# Varying an antibody Fv against a Bacillales glucosaminidase domain-containing protein

Target, a glucosaminidase domain-containing protein from Bacillales: MNQFVKKVNPNAPELGRFYQTLGKYYGIRGDVAFAQAIHETDYFRFTGVVTPEQNNYSGIGATGGDTRGASFENQEEGVLAQLQHLYAYATAKPLPDQYPLVDPRFHLVDRGSAPTWTALNGKWAVPGTTYGQSILNLYEKMIHSG

Starting Fv, with heavy (HC) and light (LC) chains each numbered sequentially: VH: QVQLQESGAEVMKPGASVKISCKATGYTFTDYYMEWVKQRPGHGLEWIGEINPDNGKTYYNEKFKGKATFTADTSSNTAYMQLSSLTSEDSAVYYCARWLVRKTYWGQGTTLTVSS VL: DIELTQSPATLSVTPGDSVSLSCRASQSVYNALHWYQQKSHESPRLLIKYASKLESGIPSRFSGSGSGTDFTLSINSVETEDFGMYFCQQYQSAPFTFGGGTKLEIK

A model of the two together, with the target as the first chain:
Amino acid sequence: MNQFVKKVNPNAPELGRFYQTLGKYYGIRGDVAFAQAIHETDYFRFTGVVTPEQNNYSGIGATGGDTRGASFENQEEGVLAQLQHLYAYATAKPLPDQYPLVDPRFHLVDRGSAPTWTALNGKWAVPGTTYGQSILNLYEKMIHSG
Amino acid sequence: QVQLQESGAEVMKPGASVKISCKATGYTFTDYYMEWVKQRPGHGLEWIGEINPDNGKTYYNEKFKGKATFTADTSSNTAYMQLSSLTSEDSAVYYCARWLVRKTYWGQGTTLTVSS
Amino acid sequence: DIELTQSPATLSVTPGDSVSLSCRASQSVYNALHWYQQKSHESPRLLIKYASKLESGIPSRFSGSGSGTDFTLSINSVETEDFGMYFCQQYQSAPFTFGGGTKLEIK
């Protein structure tokens, strides 16, 4: 994970441990979620409206225009929020309580409406008709490079 | 409660190899990276690298490539670091650690002495 | 590699004094900067994570501030148990690096 992104952006933050640990906890593929973060942040170059200081790797709350989305205190909280948001889409089960809820838009998700990556099309990204496919394509590129 | 228990002190001759162990208890071993750190008097703390026990993937500080080799045994929840071709420069205290993701834990340290 | 420079190398103080320790990074680490205490013959102990967040179980007389390249650890009213070494560590980019340390010693 970290080595792949550093080939494009040597200054990328070291997030691999957070995706590994928190992904396993929520039953989310941490490696695919990392590919989502690469997609959302342009390899952590933050070329869109979200800035690096926000620790927002998933675009939560970024609604377009000059809306910058949510801000998180640190890297760990930013990754945690992304995975909680993915959990909300994946299942209607209660959020496990080992970590505090930090996703500010968790309760806005139609619970369990996107249990697959391609089911995020039109939900995570609007219009986003190929959003899930783009993440999976990036994931495939990541695992074959290294 | 989380605990990282390292193997005992080692006295080794130059040119030998040594394998330091770090047994993890109190958490799911494969869910967290394991870090390795070297501390020499007067040289401070140096990150050697890390291993992901879930898939065995390793990441090394360039300074330690060829010197250190990490492995993990998921059946015993134990991480290992092998140091090869020992010299007096390898005399140090070596720590395993689990950094962040809620809390940070360190092993008690393993003292390695390399002398003729 | 991101170089962390700590100053001063040594601080000699009397219990009850308040002190500030500096850590400067060679490039921005945002808030991915952590502070450790290490006493003789002990493992490092995390005090402050992400520049300013107090680790659970650490006394509130410890605080951290800064972002980017300039960071400060503050100890309000130093106690005798606080003497020892203090290190900063960056977690922004591998290889993760530590500062050279500041020794806090009794005057």
């Amino acid at each position: 994970m970290n080595q792949f992104v550093k080939k494009v952006n040597p200054n990328a933050p070291e997030l691999g441990r957070f995706y590994q640990t928190l992904g396993k906890y929520y039953g989310i593929r941490g490696d695919v979620a990392f590919a989502q973060a690469i997609h959302e942040t342009d390899y952590f170059r933050f070329t869109g409206v979200v800035t690096p200081e926000q620790n927002n790797y998933s675009g939560i709350g970024a609604t377009g225009g000059d809306t910058r989305g949510a801000s998180f205190e640190n890297q760990e909280e930013g990754v945690l929020a992304q995975l909680q948001h993915l959990y909300a889409y994946a299942t209607a089960k209660p959020l496990p309580d080992q970590y505090p809820l930090v996703d500010p838009r968790f309760h806005l998700v139609d619970r369990g409406s996107a249990p697959t990556w391609t089911a995020l099309n039109g939900k995570w990204a609007v219009p986003g008709t190929t959003y899930g496919q783009s993440i999976l394509n990036l994931y495939e590129k990541m695992i074959h490079s290294g | 409660q989380v605990q990282l228990q390292e193997s005992g002190a080692e006295v080794m001759k130059p040119g030998a190899s040594v394998k330091i162990s770090c047994k993890a208890t109190g958490y799911t071993f494969t869910d967290y990276y394991m870090e390795w750190v070297k501390q020499r008097p007067g040289h401070g703390l140096e990150w050697i690298g890390e291993i992901n026990p879930d898939n065995g993937k390793t990441y090394y500080n360039e300074k330690f490539k060829g010197k250190a080799t990490f492995t993990a045994d998921t059946s015993s929840n134990t991480a290992y670091m092998q140091l090869s071709s020992l010299t007096s420069e390898d005399s140090a205290v070596y720590y395993c650690a689990r950094w962040l993701v809620r809390k940070t834990y360190w092993g008690q340290g393993t003292t390695l002495t390399v002398s003729s | 590699d991101i170089e962390l420079t700590q100053s001063p190398a040594t601080l000699s103080v009397t219990p009850g004094d308040s002190v500030s320790l500096s850590c400067r990074a060679s490039q921005s680490v945002y808030n991915a900067l952590h502070w450790y205490q290490q006493k003789s013959h002990e493992s490092p102990r995390l005090l402050i994570k992400y520049a300013s967040k107090l680790e659970s179980g650490i006394p509130s007389r410890f605080s951290g501030s800064g972002s980017g390249t300039d960071f400060t650890l503050s100890i309000n009213s130093v106690e005798t148990e606080d003497f020892g070494m203090y290190f900063c560590q960056q977690y922004q980019s591998a290889p993760f690096t530590f500062g050279g340390g500041t020794k806090l010693e009794i005057k």

Nothing here was measured in a lab, as every structure and outcome is a computed prediction.

## 1. HC Y32→Q and HC E35→W

HC Y32→Q with HC E35→W was predicted to be unfavorable for binding. HC Y32 had rested against target T21, and HC E35 had formed a salt bridge with target R17. Tryptophan cannot supply that charge, which may have mattered. The variant could not be placed reliably, so the start remained the running best.

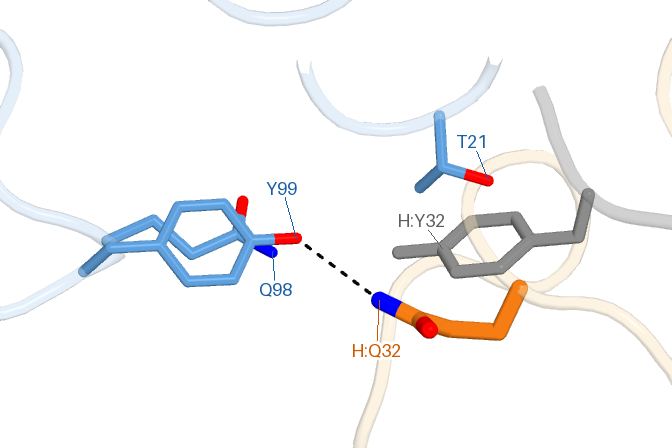
HC Y32→Q near target T21, Q98 and Y99, with the old side chain gray, the new one orange and target residues blue. Dashes in these pictures mark polar contacts in a single prediction; some don't hold up in repeat predictions, and the text doesn't count them.

## 2. LC Q27→K and LC Y50→Q

Given LC Q27→K and LC Y50→Q, the variant was expected to fall far short of the running best. LC Q27 had only grazed target N11, whereas LC Y50 lay against target N74 and hydrogen-bonded to target E76. No dependable binding mode emerged. Losing the tyrosine seems the likelier cause, though neither change was tested alone.

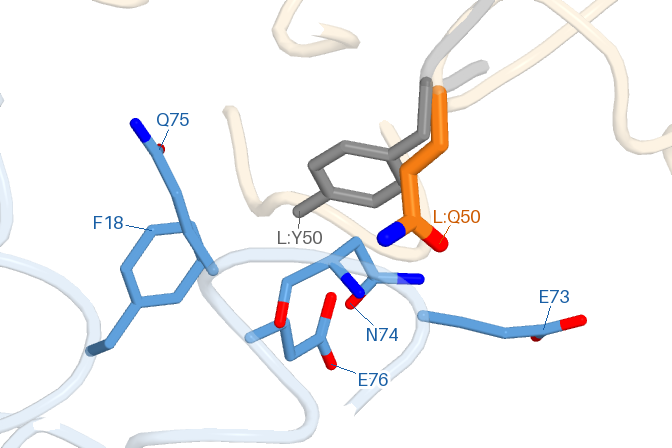
LC Y50→Q, overlaid on the earlier design's pose, with target F18, E73, N74, Q75 and E76.

## 3. HC R102→N and LC Y30→W

For HC R102→N with LC Y30→W, the call was that predicted binding dropped sharply. HC R102 had touched target Y99 and made a backbone hydrogen bond to target E76, while LC Y30 covered target P52 and E53. The larger tryptophan may have fitted poorly, but the variant's placement was too uncertain to tell.

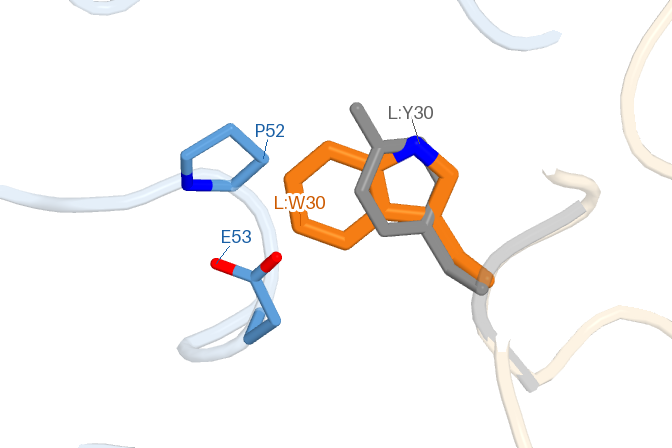
LC Y30→W, overlaid on the earlier design's pose, with target P52 and E53.

## 4. HC Y33→D, HC V101→N and LC Y30→K

For the HC Y33→D, HC V101→N and LC Y30→K variant, predicted binding deteriorated greatly, with no settled orientation. HC Y33 had lain along target G16, R17 and Q20, and HC V101 against target R17, F18, T21 and L22. Putting polar or charged groups at these sites, and at LC Y30, plausibly removed too much nonpolar contact.

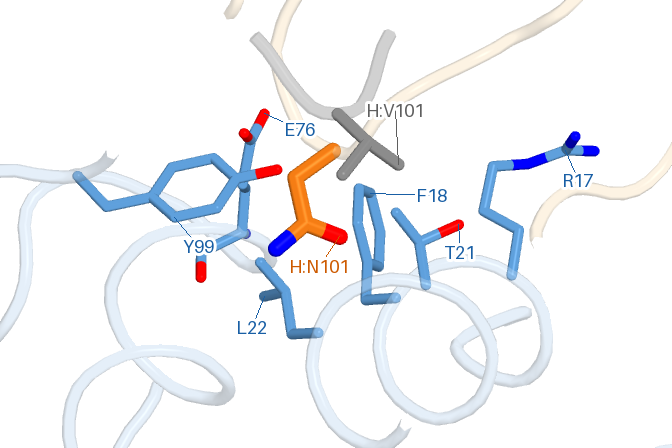
HC V101→N, overlaid on the earlier design's pose, with target R17, F18, T21, L22, E76 and Y99.

## 5. HC R102→V and LC Q92→Y

The computed binding call for HC R102→V with LC Q92→Y was a gain. HC V102 kept the contacts with target E76 and Y99, so arginine's charge appeared dispensable. LC Y92 gave up glutamine's hydrogen bond to target Q75 for one to the backbone of target N11, while still meeting target P13 and E14.

Elsewhere, LC K53 gained a salt bridge with target E77, and LC A94 lost its backbone bond to target E14. Both changes entered the running best.

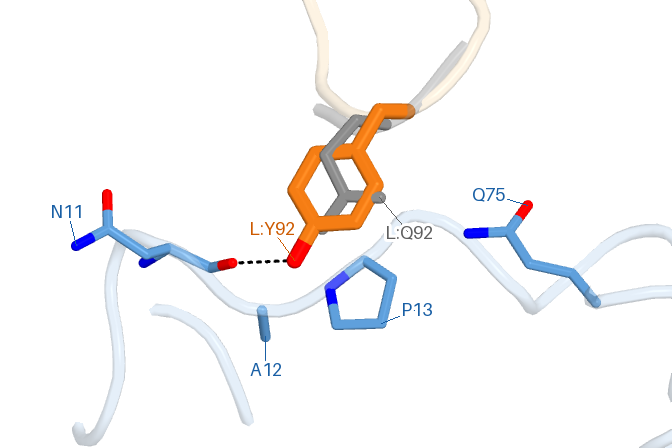
LC Q92→Y with target N11, A12, P13 and Q75.

## 6. LC A32→V and LC Y91→E

With LC A32→V and LC Y91→E, modelled engagement with the target faded markedly. LC A32 had just brushed target Q75, and LC Y91 had leaned on and hydrogen-bonded to target R17. Glutamate should complement arginine, so crowding by the branched valine is one possibility, but no trustworthy complex was available to confirm it.

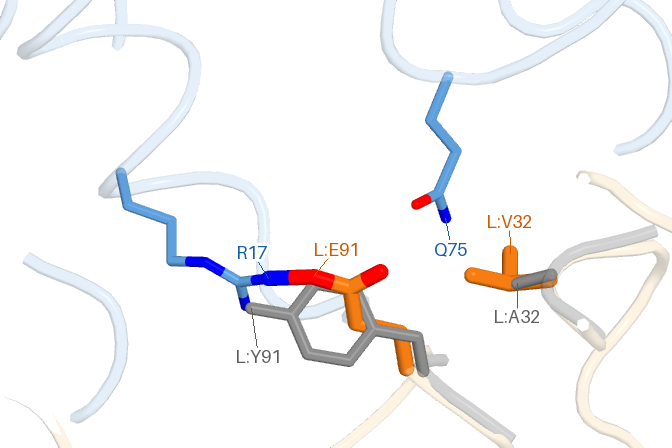
LC Y91→E and LC A32→V with target R17 and Q75.

## 7. HC Y33→K, HC V102→H and LC Y91→S

Combining HC Y33→K, HC V102→H and LC Y91→S was predicted to be very unfavorable. Both tyrosines had contacted target R17, and the valine had met target Y99. The variant did not dock convincingly. Lysine may have repelled the arginine, and serine was perhaps too short to reach it.

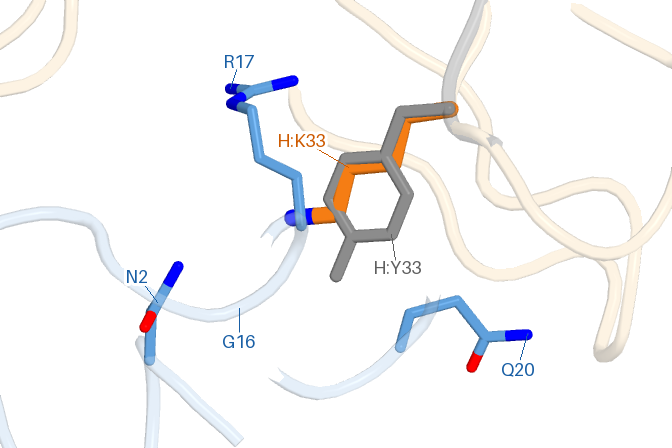
HC Y33→K, overlaid on the earlier design's pose, with target N2, G16, R17 and Q20.

## 8. HC V101→P, LC Y91→E and LC A94→S

Given HC V101→P, LC Y91→E and LC A94→S, the variant was expected to surpass the running best. LC E91 replaced tyrosine's hydrogen bond to target R17 with a salt bridge, and LC S94 added a hydrogen bond to target E14. HC P101 kept valine's contacts except target L22, and may have stiffened the loop, where HC L100 gained a backbone bond to target R17.

All three changes were carried forward. Since variant 6 also contained LC E91, its loss probably reflected LC A32→V or the different surrounding residues.

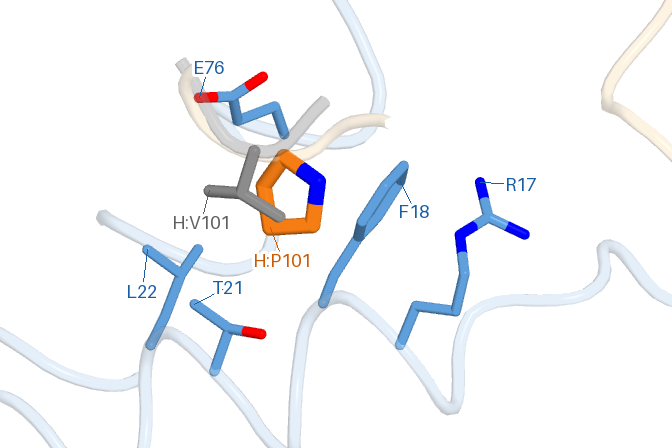
HC V101→P with target R17, F18, T21, L22 and E76.

## 9. HC D31→S and LC E91→I

The call for HC D31→S with LC E91→I was that predicted binding fell steeply. HC D31 had sat against target K24, with a backbone bond to target T21, and LC E91 had paired with target R17. The resulting pose was unreliable, but removing acids from beside these basic residues plausibly cost electrostatic attraction.

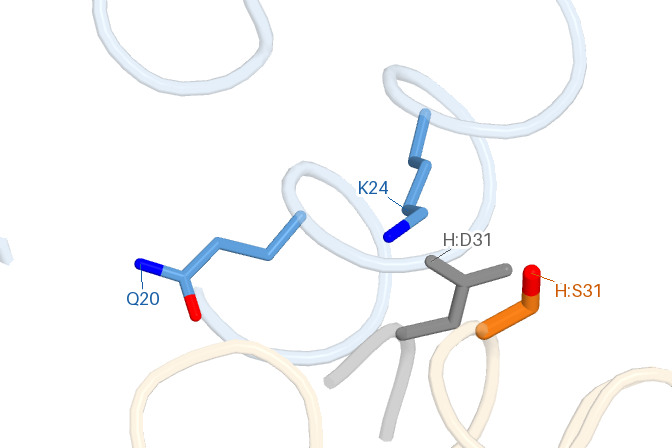
HC D31→S with target Q20 and K24.

## 10. HC N52→D and HC V102→Y

For the HC N52→D and HC V102→Y variant, predicted binding improved. HC N52 had touched target Q20, whereas the negatively charged aspartate formed a salt bridge with target K24. HC Y102 retained the backbone bond to target E76, and its larger ring reached target Q98 as well as Y99.

The backbone bond from HC T30 also moved from target Q20 to K24, while HC D31 lost contact with that lysine. Either change could have driven the gain, and both joined the running best.

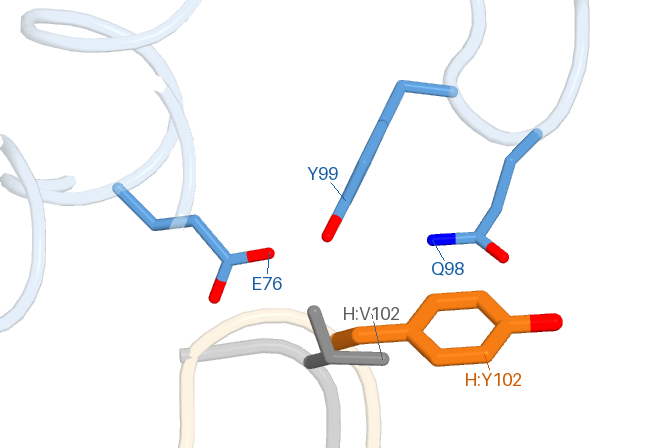
HC V102→Y with target E76, Q98 and Y99.

## 11. HC E35→K, LC Y50→E and LC F96→I

The computed call for HC E35→K, LC Y50→E and LC F96→I was a large loss, without a well-defined complex. HC E35 and LC F96 had been marginal contacts, but LC Y50 had met target F18, N74 and E76. The new glutamate may have repelled target E76, and the new lysine target R17.

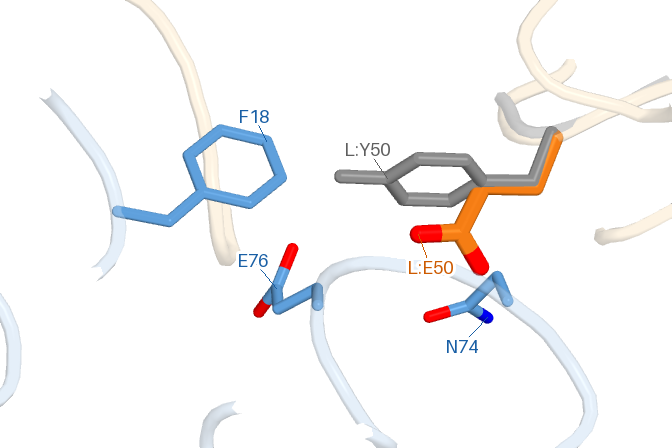
LC Y50→E, overlaid on the earlier design's pose, with target F18, N74 and E76.

## 12. HC Y32→Q and LC Y92→F

With HC Y32→Q and LC Y92→F, predicted engagement weakened greatly. HC Q32 lost tyrosine's contact with target T21 and found no stable partner. LC F92 stayed against target P13 but, lacking a hydroxyl, lost the bond to target N11. HC D31 and HC L100 also lost their backbone bonds to the target, which new contacts elsewhere apparently did not offset.

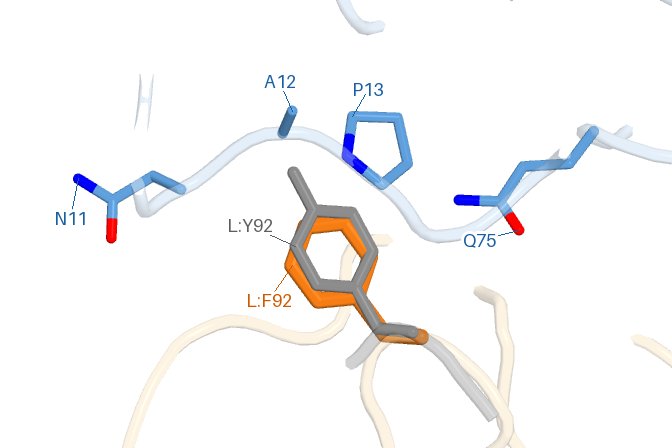
LC Y92→F with target N11, A12, P13 and Q75.

## 13. HC E50→W, HC D52→S and LC S94→T

Together, HC E50→W, HC D52→S and LC S94→T were predicted to be strongly unfavorable. HC W50 lay against target E14 and R17 but gave up the salt bridge to the arginine. HC S52 lost the bridge to target K24, although HC D31 formed one. LC T94 touched target E14 without serine's hydrogen bonds. Bulk seemed a poor substitute for these polar pairings.

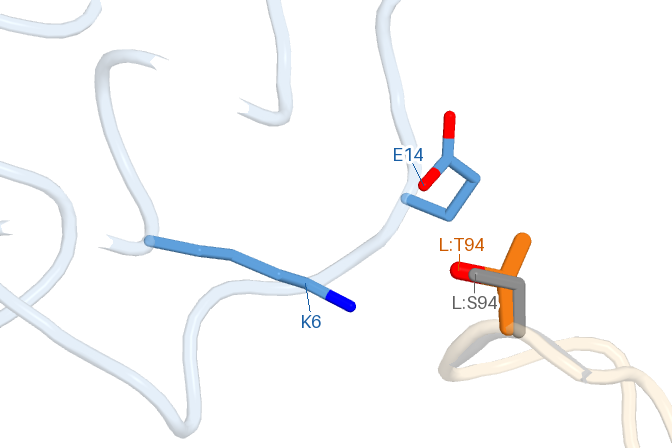
LC S94→T with target K6 and E14.

## 14. HC W99→F and HC L100→E

Given HC W99→F and HC L100→E, the variant was expected to fall short of the running best. HC F99 lost tryptophan's slight contact with target R17. HC E100 still touched target F18 and exchanged a backbone bond to target R17 for a salt bridge. That arginine already had acidic partners, so another may have added little, particularly next to a hydrophobic ring.

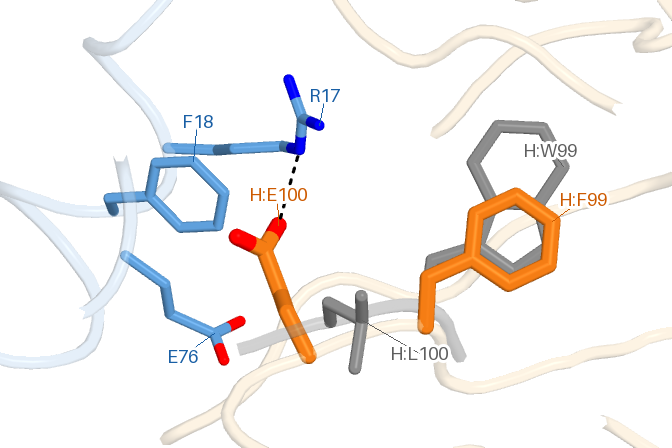
HC L100→E and HC W99→F with target R17, F18 and E76.

## 15. HC Y32→F, HC Y33→W and LC Y30→E

For HC Y32→F, HC Y33→W and LC Y30→E, the call was that modelled binding dropped heavily. The HC tyrosines had contacted target T21 and R17, respectively, and LC Y30 had covered target P52 and E53. Repulsion between the new glutamate and target E53 is plausible, but the pose was too uncertain to exclude the aromatic swaps.

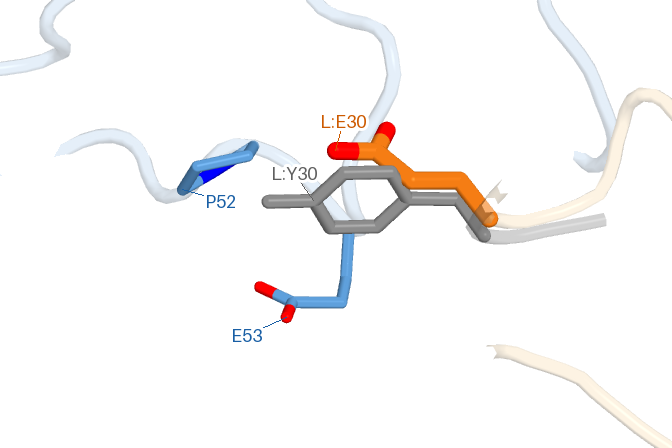
LC Y30→E, overlaid on the earlier design's pose, with target P52 and E53.

## What the predictions favor

Variant 10 was the overall best, predicted to bind far better than the start, with a moderately confident interface. It carried HC N52→D, V101→P and R102→Y, plus LC Y91→E, Q92→Y and A94→S.

Final Fv: VH: QVQLQESGAEVMKPGASVKISCKATGYTFTDYYMEWVKQRPGHGLEWIGEIDPDNGKTYYNEKFKGKATFTADTSSNTAYMQLSSLTSEDSAVYYCARWLPYKTYWGQGTTLTVSS VL: DIELTQSPATLSVTPGDSVSLSCRASQSVYNALHWYQQKSHESPRLLIKYASKLESGIPSRFSGSGSGTDFTLSINSVETEDFGMYFCQQEYSSPFTFGGGTKLEIK

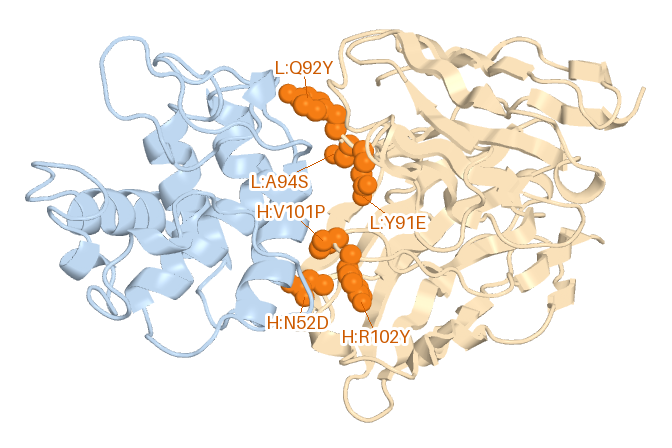
The final complex, with the target pale blue, the binder pale orange and side chains differing from the start as orange spheres.

Changes always came in groups, so each position's preference is an inference. The predictions favored acids facing the target's basic residues: HC E50 and LC E91 at R17, and HC D52 and D54 at K24. They favored nonpolar HC L100 and P101 around target F18, and HC Y102 against target Q98 and Y99. Hydroxyls suited the target's N11 to E14 loop, supplied by LC Y92, S93 and S94.

The predictions also favored keeping the tyrosines at HC 32, HC 33, LC 30 and LC 50, since every variant replacing one fared worse. They argued against lysines near target R17, glutamates facing target E53 or E76, and trading established salt bridges for bulk.